Interviewer: The target is the ATP-dependent Clp protease adapter protein ClpS from Herpetosiphon.

Target sequence: MNTRRDVATAEPQTTTDVELDFITLSDEELEKPYRVILQNDDITPMEVVVWVLEKVFEQSFEQAKRIMIEAHVKGHALVTILPFKEASARVYSAQSRARDMGFPLVLFLEPDF

Starting minibinder: QKKEYTIIRVKLRDYKENIEYIATFPTPAEDSKELIEKLRKVKSEEELWALYEKEFKKFVKSQ

The predicted pose of the binder on its target:
Amino acid sequence: MNTRRDVATAEPQTTTDVELDFITLSDEELEKPYRVILQNDDITPMEVVVWVLEKVFEQSFEQAKRIMIEAHVKGHALVTILPFKEASARVYSAQSRARDMGFPLVLFLEPDF
Amino acid sequence: QKKEYTIIRVKLRDYKENIEYIATFPTPAEDSKELIEKLRKVKSEEELWALYEKEFKKFVKSQ
């Protein structure tokens, strides 16, 4: 069960908004380093966030705690820097695992160049 | 002939549930306009995840 608290037992407004941005890169630029950024959310338990950072991004327990706390305090935190292909695969894995547990954990990528 | 990729970041804000979902994925640049038009019309996390999973798997195969 999702812990989101606007329980849908009443006639709720179903309102969503989509924002997009994009950049076009050559194949060569996909080999460049990307920042993996953890976004804070108020639903995913802190112990799950730490577990994902350890398991999927190979962070030590101490570093995973620091990253999780920074995301909580500042809204987002740098996890690591990896080539795009590896970064993309690990982000997908992390989000897939959290989604399987019922949590809306989000990480995203941005160029480090 | 070098291939180009469009890296798309999609944010889906659900105001009813007060949750923001983000997916970041590549698509071949030549396919990106069609995909962007689909993404503008996404209304649910299930729809977003389905597209994300499809595009990620497609990218992995292309590498």

None of these binders has been made or tested, so every structure and outcome here is a prediction.

What does the first trial, p.Lys2Ser/p.Pro26Leu, do to the binder?

Designer: It gives a predicted gain, and both substitutions carry forward. In the second strand, Leu26 keeps proline's contact with target Phe84 and also reaches target Leu30. Loop residue Ser2 only grazes target Ser26. Fuller hydrophobic coverage may explain the gain, though neither substitution is isolated.

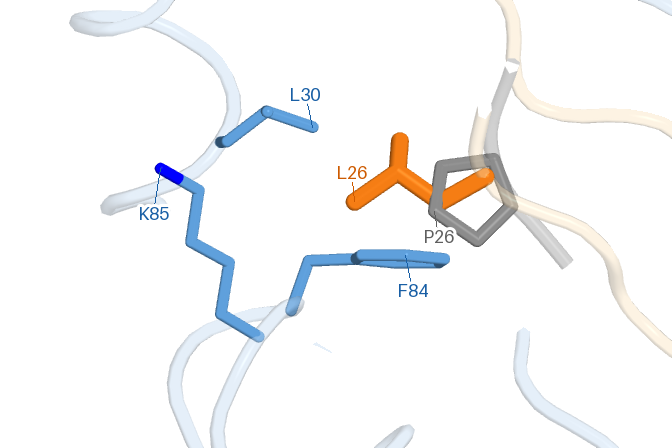
The p.Pro26Leu substitution, old side chain gray and new one orange, with target Leu30, Phe84 and Lys85 in blue. These views use one predicted model apiece and draw its polar contacts as dashes; the discussion ignores those that don't recur across predictions.

Interviewer: What about p.Glu20Gln/p.Ile36Ala/p.Phe56Ile?

Designer: It ranks far worse than the best design so far. Binder position 20 loses its backbone hydrogen bond to target Gln39. In the helices, Ala36 no longer reaches target Leu20, and Ile56 trades target Ala89 for Ser88 while keeping Tyr92. Any of these could contribute.

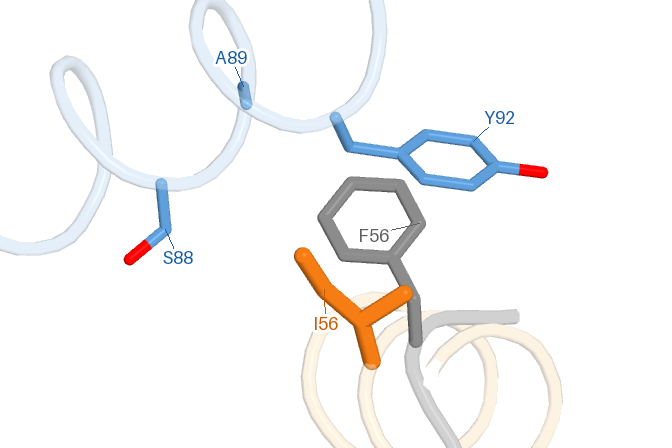
The p.Phe56Ile substitution beside target Ser88, Ala89 and Tyr92.

Interviewer: And p.Ile7Leu?

Designer: That is computed to be favorable, and it stays. This first-strand residue keeps its backbone hydrogen bond to target Ile23. Its side chain still meets target Phe84, but shifts from Leu30 and Tyr34 to Ile23, Leu25 and Pro111. Leucine branches farther from the backbone, which may suit this hydrophobic patch.

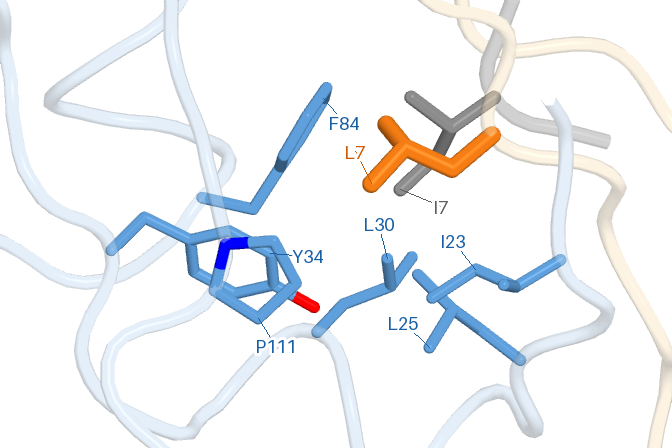
The p.Ile7Leu substitution among target Ile23, Leu25, Leu30, Tyr34, Phe84 and Pro111.

Interviewer: How does p.Glu4Leu fare?

Designer: It brings a large predicted loss. Glu4, in the binder's first strand, rests against target Thr24, whereas the variant cannot be placed reliably on the target. That contact alone doesn't explain such a drop.

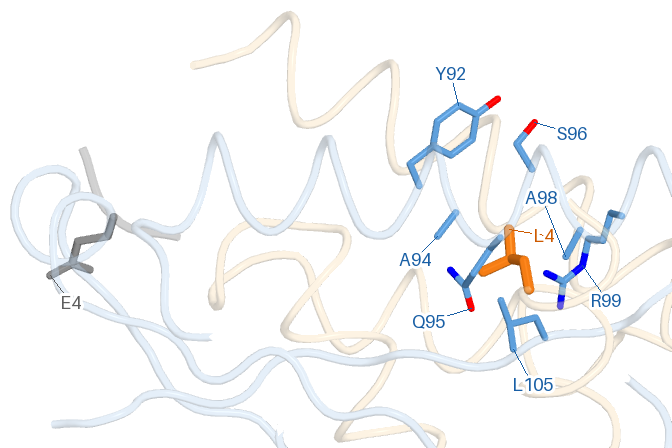
The p.Glu4Leu variant overlaid on the earlier pose, with target Tyr92, Gln95, Ser96 and Arg99.

Interviewer: What happens with p.Leu39Tyr/p.Phe56Met?

Designer: The design is less likely to bind, by the model. In the first helix, Leu39 sits against target Leu20, while tyrosine only skims it and Val18. In the second, Met56 loses target Ala89. Both replacements may fit less closely, but their effects can't be separated.

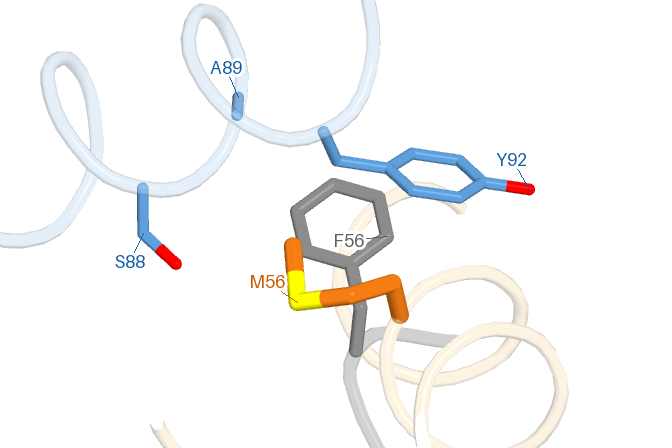
The p.Phe56Met substitution beside target Ser88, Ala89 and Tyr92.

Interviewer: And p.Tyr21Arg/p.Phe56Ile?

Designer: It ranks worse. Arg21, in the second strand, keeps target Pro104 and adds Val106, but Ile56 again misses target Ala89. Phenylalanine's broad ring may cover this target helix better, although each replacement has come with other substitutions.

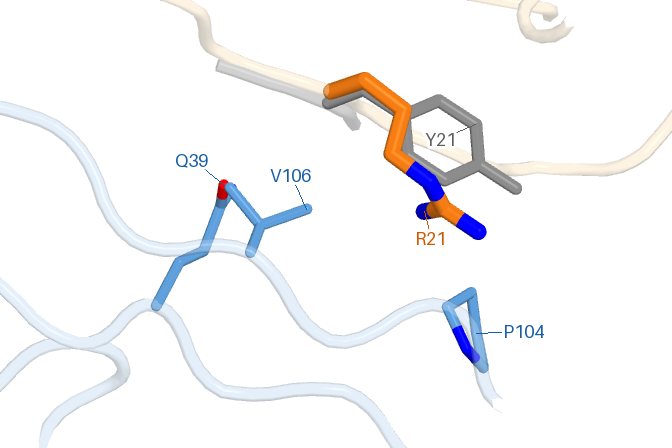
The p.Tyr21Arg substitution with target Gln39, Pro104 and Val106.

Interviewer: What does p.Val10Ala do?

Designer: It is computed to be strongly unfavorable. Val10, in the first strand, leans on target Leu20, and the alanine variant has no dependable binding arrangement. The cause is therefore unclear, and it may depend on the surrounding sequence.

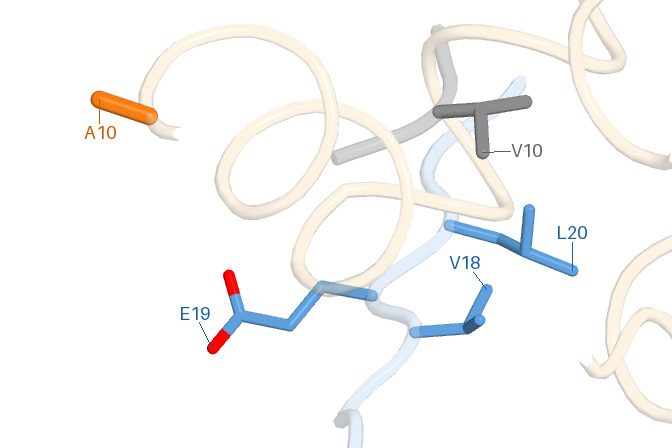
The p.Val10Ala variant overlaid on the earlier pose, with target Val18, Glu19 and Leu20.

Interviewer: How about p.Tyr5Asn/p.Asn18Trp/p.Arg40Tyr?

Designer: That ranks far worse. Beforehand, binder Tyr5 pairs with the backbone of target Leu25 and lies against Asp27 and Leu30. Binder Arg40 meets target Leu20, and binder Asn18 has no consistent partner. Losing the ring at position 5 might matter, but the variant's placement is too uncertain to tell.

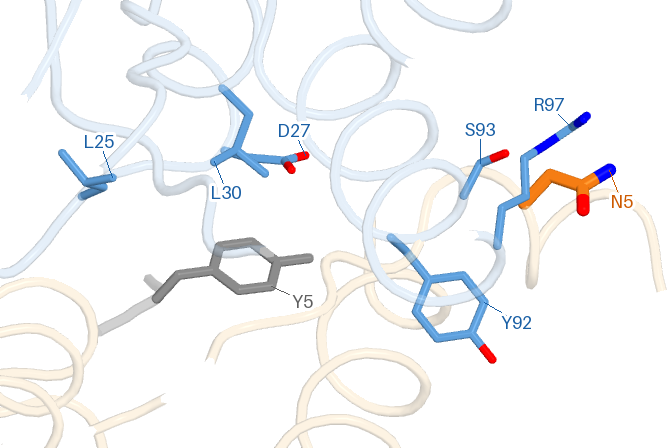
The p.Tyr5Asn substitution overlaid on the earlier pose, with target residues including Leu25, Asp27 and Leu30.

Interviewer: What comes of p.Leu7Val/p.Leu26Pro/p.Glu55Tyr?

Designer: A large predicted loss. Val7 keeps its backbone pairing but loses side-chain contact with target Ile23 and Pro111, and Pro26 gives up target Leu30. Binder position 55 has no lasting contact either way. Thinner packing around target Phe84 is a plausible cause, consistent with the earlier gains.

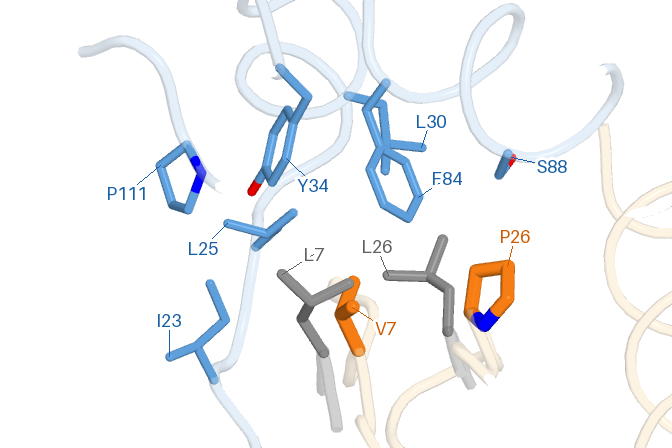
The p.Leu7Val/p.Leu26Pro substitutions with target residues including Ile23, Leu30, Phe84 and Pro111.

Interviewer: And p.Ile22Gly/p.Ile36Val/p.Glu45Thr?

Designer: This is more likely to bind, by the model, and becomes the best design so far. Binder position 22 loses its packing against target Gln39 and Phe108, but the Gly22 backbone and neighboring Tyr21 now hydrogen-bond to target Gln95. Binder Arg9 and Lys11 take over contact with Phe108.

In the helices, Val36 loses target Phe22 and only brushes Leu20, while Thr45 gives up the salt bridge to target Arg99. Removing a side chain may let the strands settle closer and outweigh those losses, but glycine can't be credited alone.

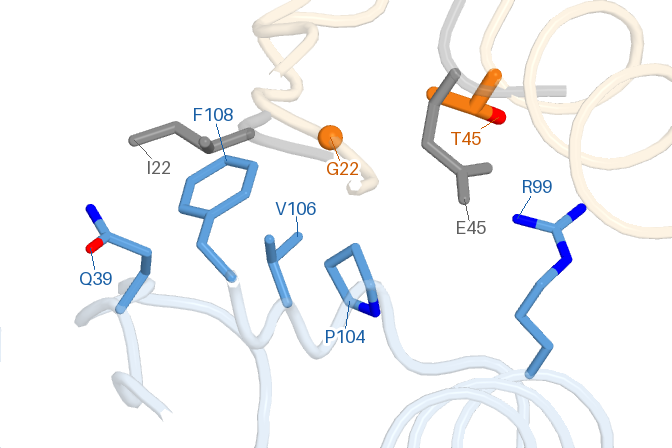
The p.Ile22Gly/p.Glu45Thr substitutions with target Gln39, Arg99, Pro104, Val106 and Phe108.

Interviewer: What about p.Leu12Lys/p.Thr24Leu/p.Ser44Thr?

Designer: It ranks far worse. Binder Thr24 hydrogen-bonds to the backbone of target Leu109; leucine keeps the packing but has no hydroxyl for that bond. Lys12 only grazes target Thr16 through Val18, and loop position 44 still lacks a steady partner. Binder Tyr21 also loses target Gln95, Arg99 and Val106, so the cost may be shared.

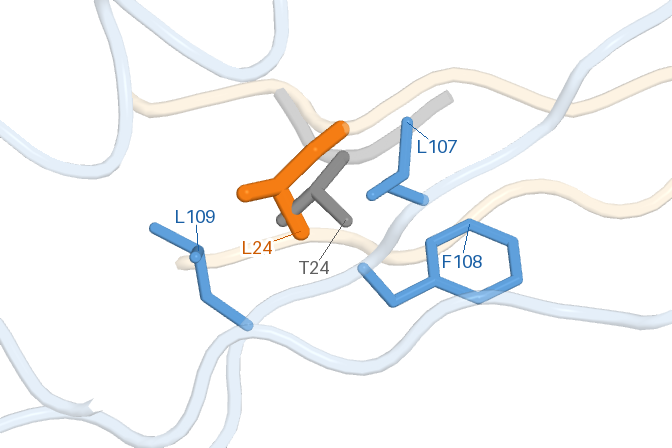
The p.Thr24Leu substitution beside target Leu107, Phe108 and Leu109.

Interviewer: How does p.Leu26Tyr fare?

Designer: It is computed to be unfavorable. Tyrosine keeps target Phe84 but loses Leu30. Nearby, binder Leu7 loses Phe84 and binder Phe59 loses Leu30. This cluster seems to need leucine's shape more than extra bulk.

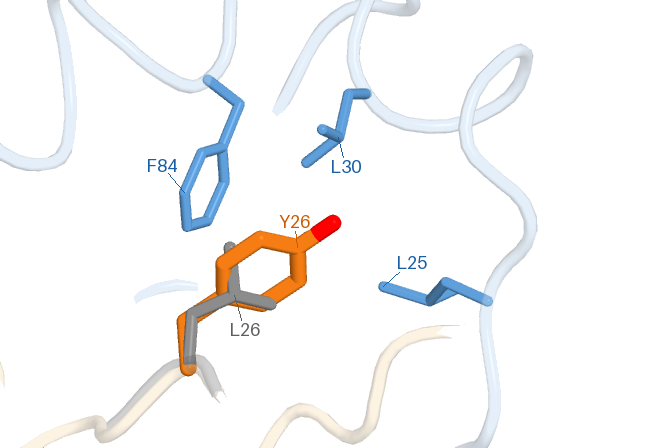
The p.Leu26Tyr substitution with target Leu25, Leu30 and Phe84.

Interviewer: And p.Ala23Tyr?

Designer: The prediction is essentially unchanged, so alanine stays. In the second strand, tyrosine turns a glancing contact with target Gln95 into firmer packing, but binder Tyr21 loses its hydrogen bond there and its contacts with target Arg99 and Val106. These changes may cancel.

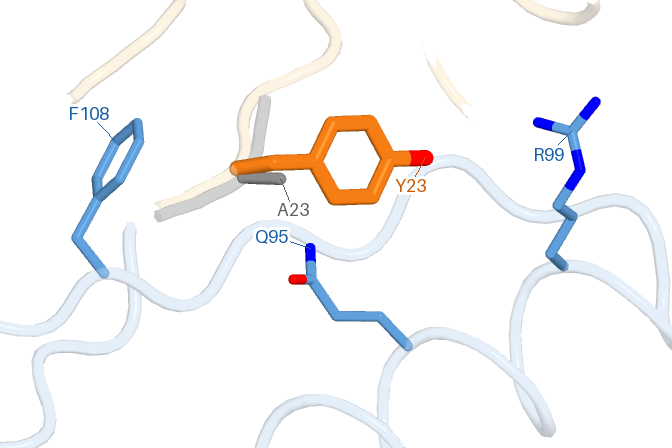
The p.Ala23Tyr substitution with target Gln95, Arg99 and Phe108.

Interviewer: What does p.Leu12Arg/p.Glu20Leu do?

Designer: It gives a predicted loss. Arg12 hydrogen-bonds to target Thr16 and meets Val18, and binder Leu20 reaches target Gln39. However, binder Tyr21 loses target Gln95, Arg99 and Pro104. The new contacts may not repay that disruption.

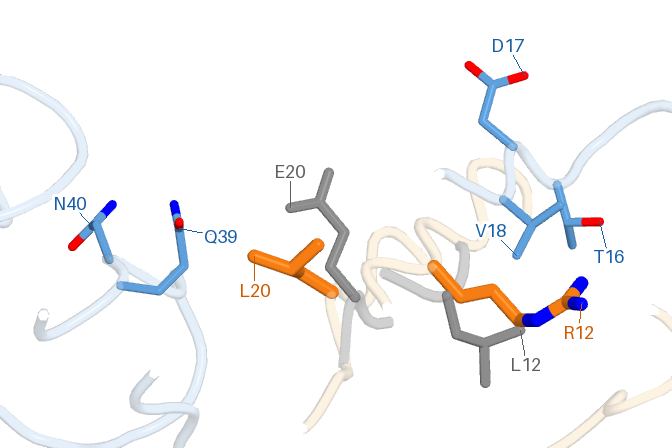
The p.Leu12Arg/p.Glu20Leu substitutions with target Thr16, Asp17, Val18, Gln39 and Asn40.

Interviewer: How about p.Val42Ala?

Designer: It ranks about the same and isn't kept. This loop valine only brushes target Thr16 and Val18. Alanine gains a backbone hydrogen bond to Thr16, while binder Leu12 shifts from Thr16 to Val18. The valine side chain appears to contribute little.

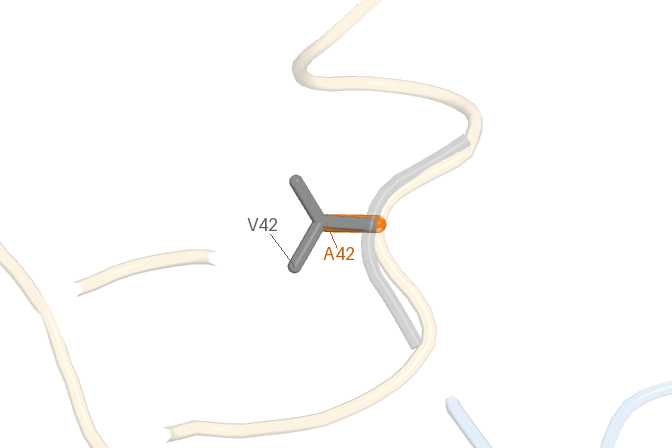
The p.Val42Ala substitution, with no target residue near enough to draw.

Interviewer: And p.Arg9Thr/p.Val10Ala?

Designer: It is computed to be roughly neutral, so the best design so far stands. Thr9 loses the salt bridges to target Asp21 and Glu110 but keeps the backbone pairing with Asp21 and contact with Phe108. Ala10 only skims target Leu20, which binder Ile8 now reaches. Alanine at position 10 is very costly alone in the earlier design, so its effect apparently depends on Thr9 or the substitutions adopted since.

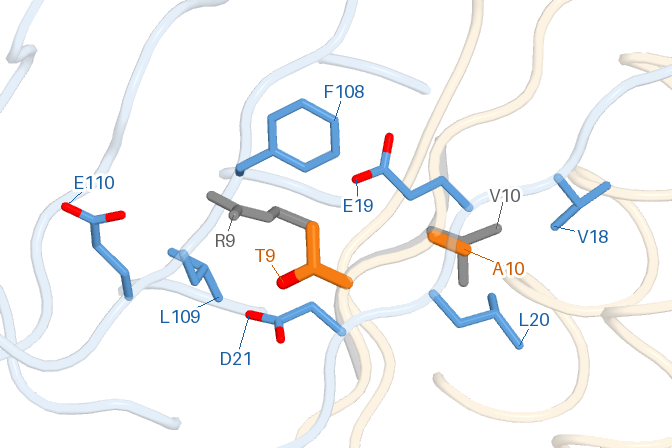
The p.Arg9Thr/p.Val10Ala substitutions with target residues including Leu20, Asp21, Phe108 and Glu110.

Interviewer: Which design is best overall?

Designer: The one carrying p.Lys2Ser/p.Ile7Leu/p.Ile22Gly/p.Pro26Leu/p.Ile36Val/p.Glu45Thr. It ranks far better than the start, and its interface is predicted with confidence.

Final sequence: QSKEYTLIRVKLRDYKENIEYGATFLTPAEDSKELVEKLRKVKSTEELWALYEKEFKKFVKSQ

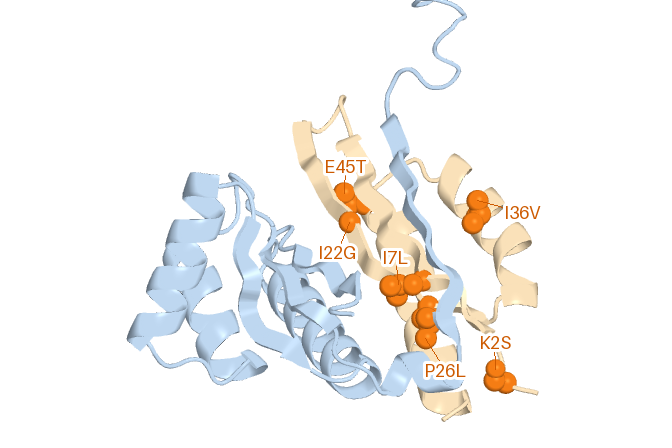
The final complex, target pale blue and binder pale orange, with side chains that differ from the start as orange spheres.

Interviewer: What does this target want from a binder?

Designer: The predictions favor an extended strand whose backbone, from binder position 3 to 15, pairs with the target from Asp27 back to Thr15. They favor leucines at binder positions 7 and 26, joining Tyr5 and Phe59 over the hydrophobic patch around target Leu30 and Phe84.

Along the second strand, the preferred combination is Tyr21 and Gly22 hydrogen-bonding to target Gln95, with Thr24 bonding to the backbone of target Leu109. The binder's aromatic Trp49, Tyr52 and Phe56 cover the helix around target Tyr92, which hydrogen-bonds to binder Glu53.

The predictions disfavor leucine at binder position 4 and tyrosine at 26, and alanine at 10 is risky depending on context. Less directly, the combined trials argue against replacing Tyr5, Thr24 or Phe56, or adding contacts at the expense of those Tyr21 already makes.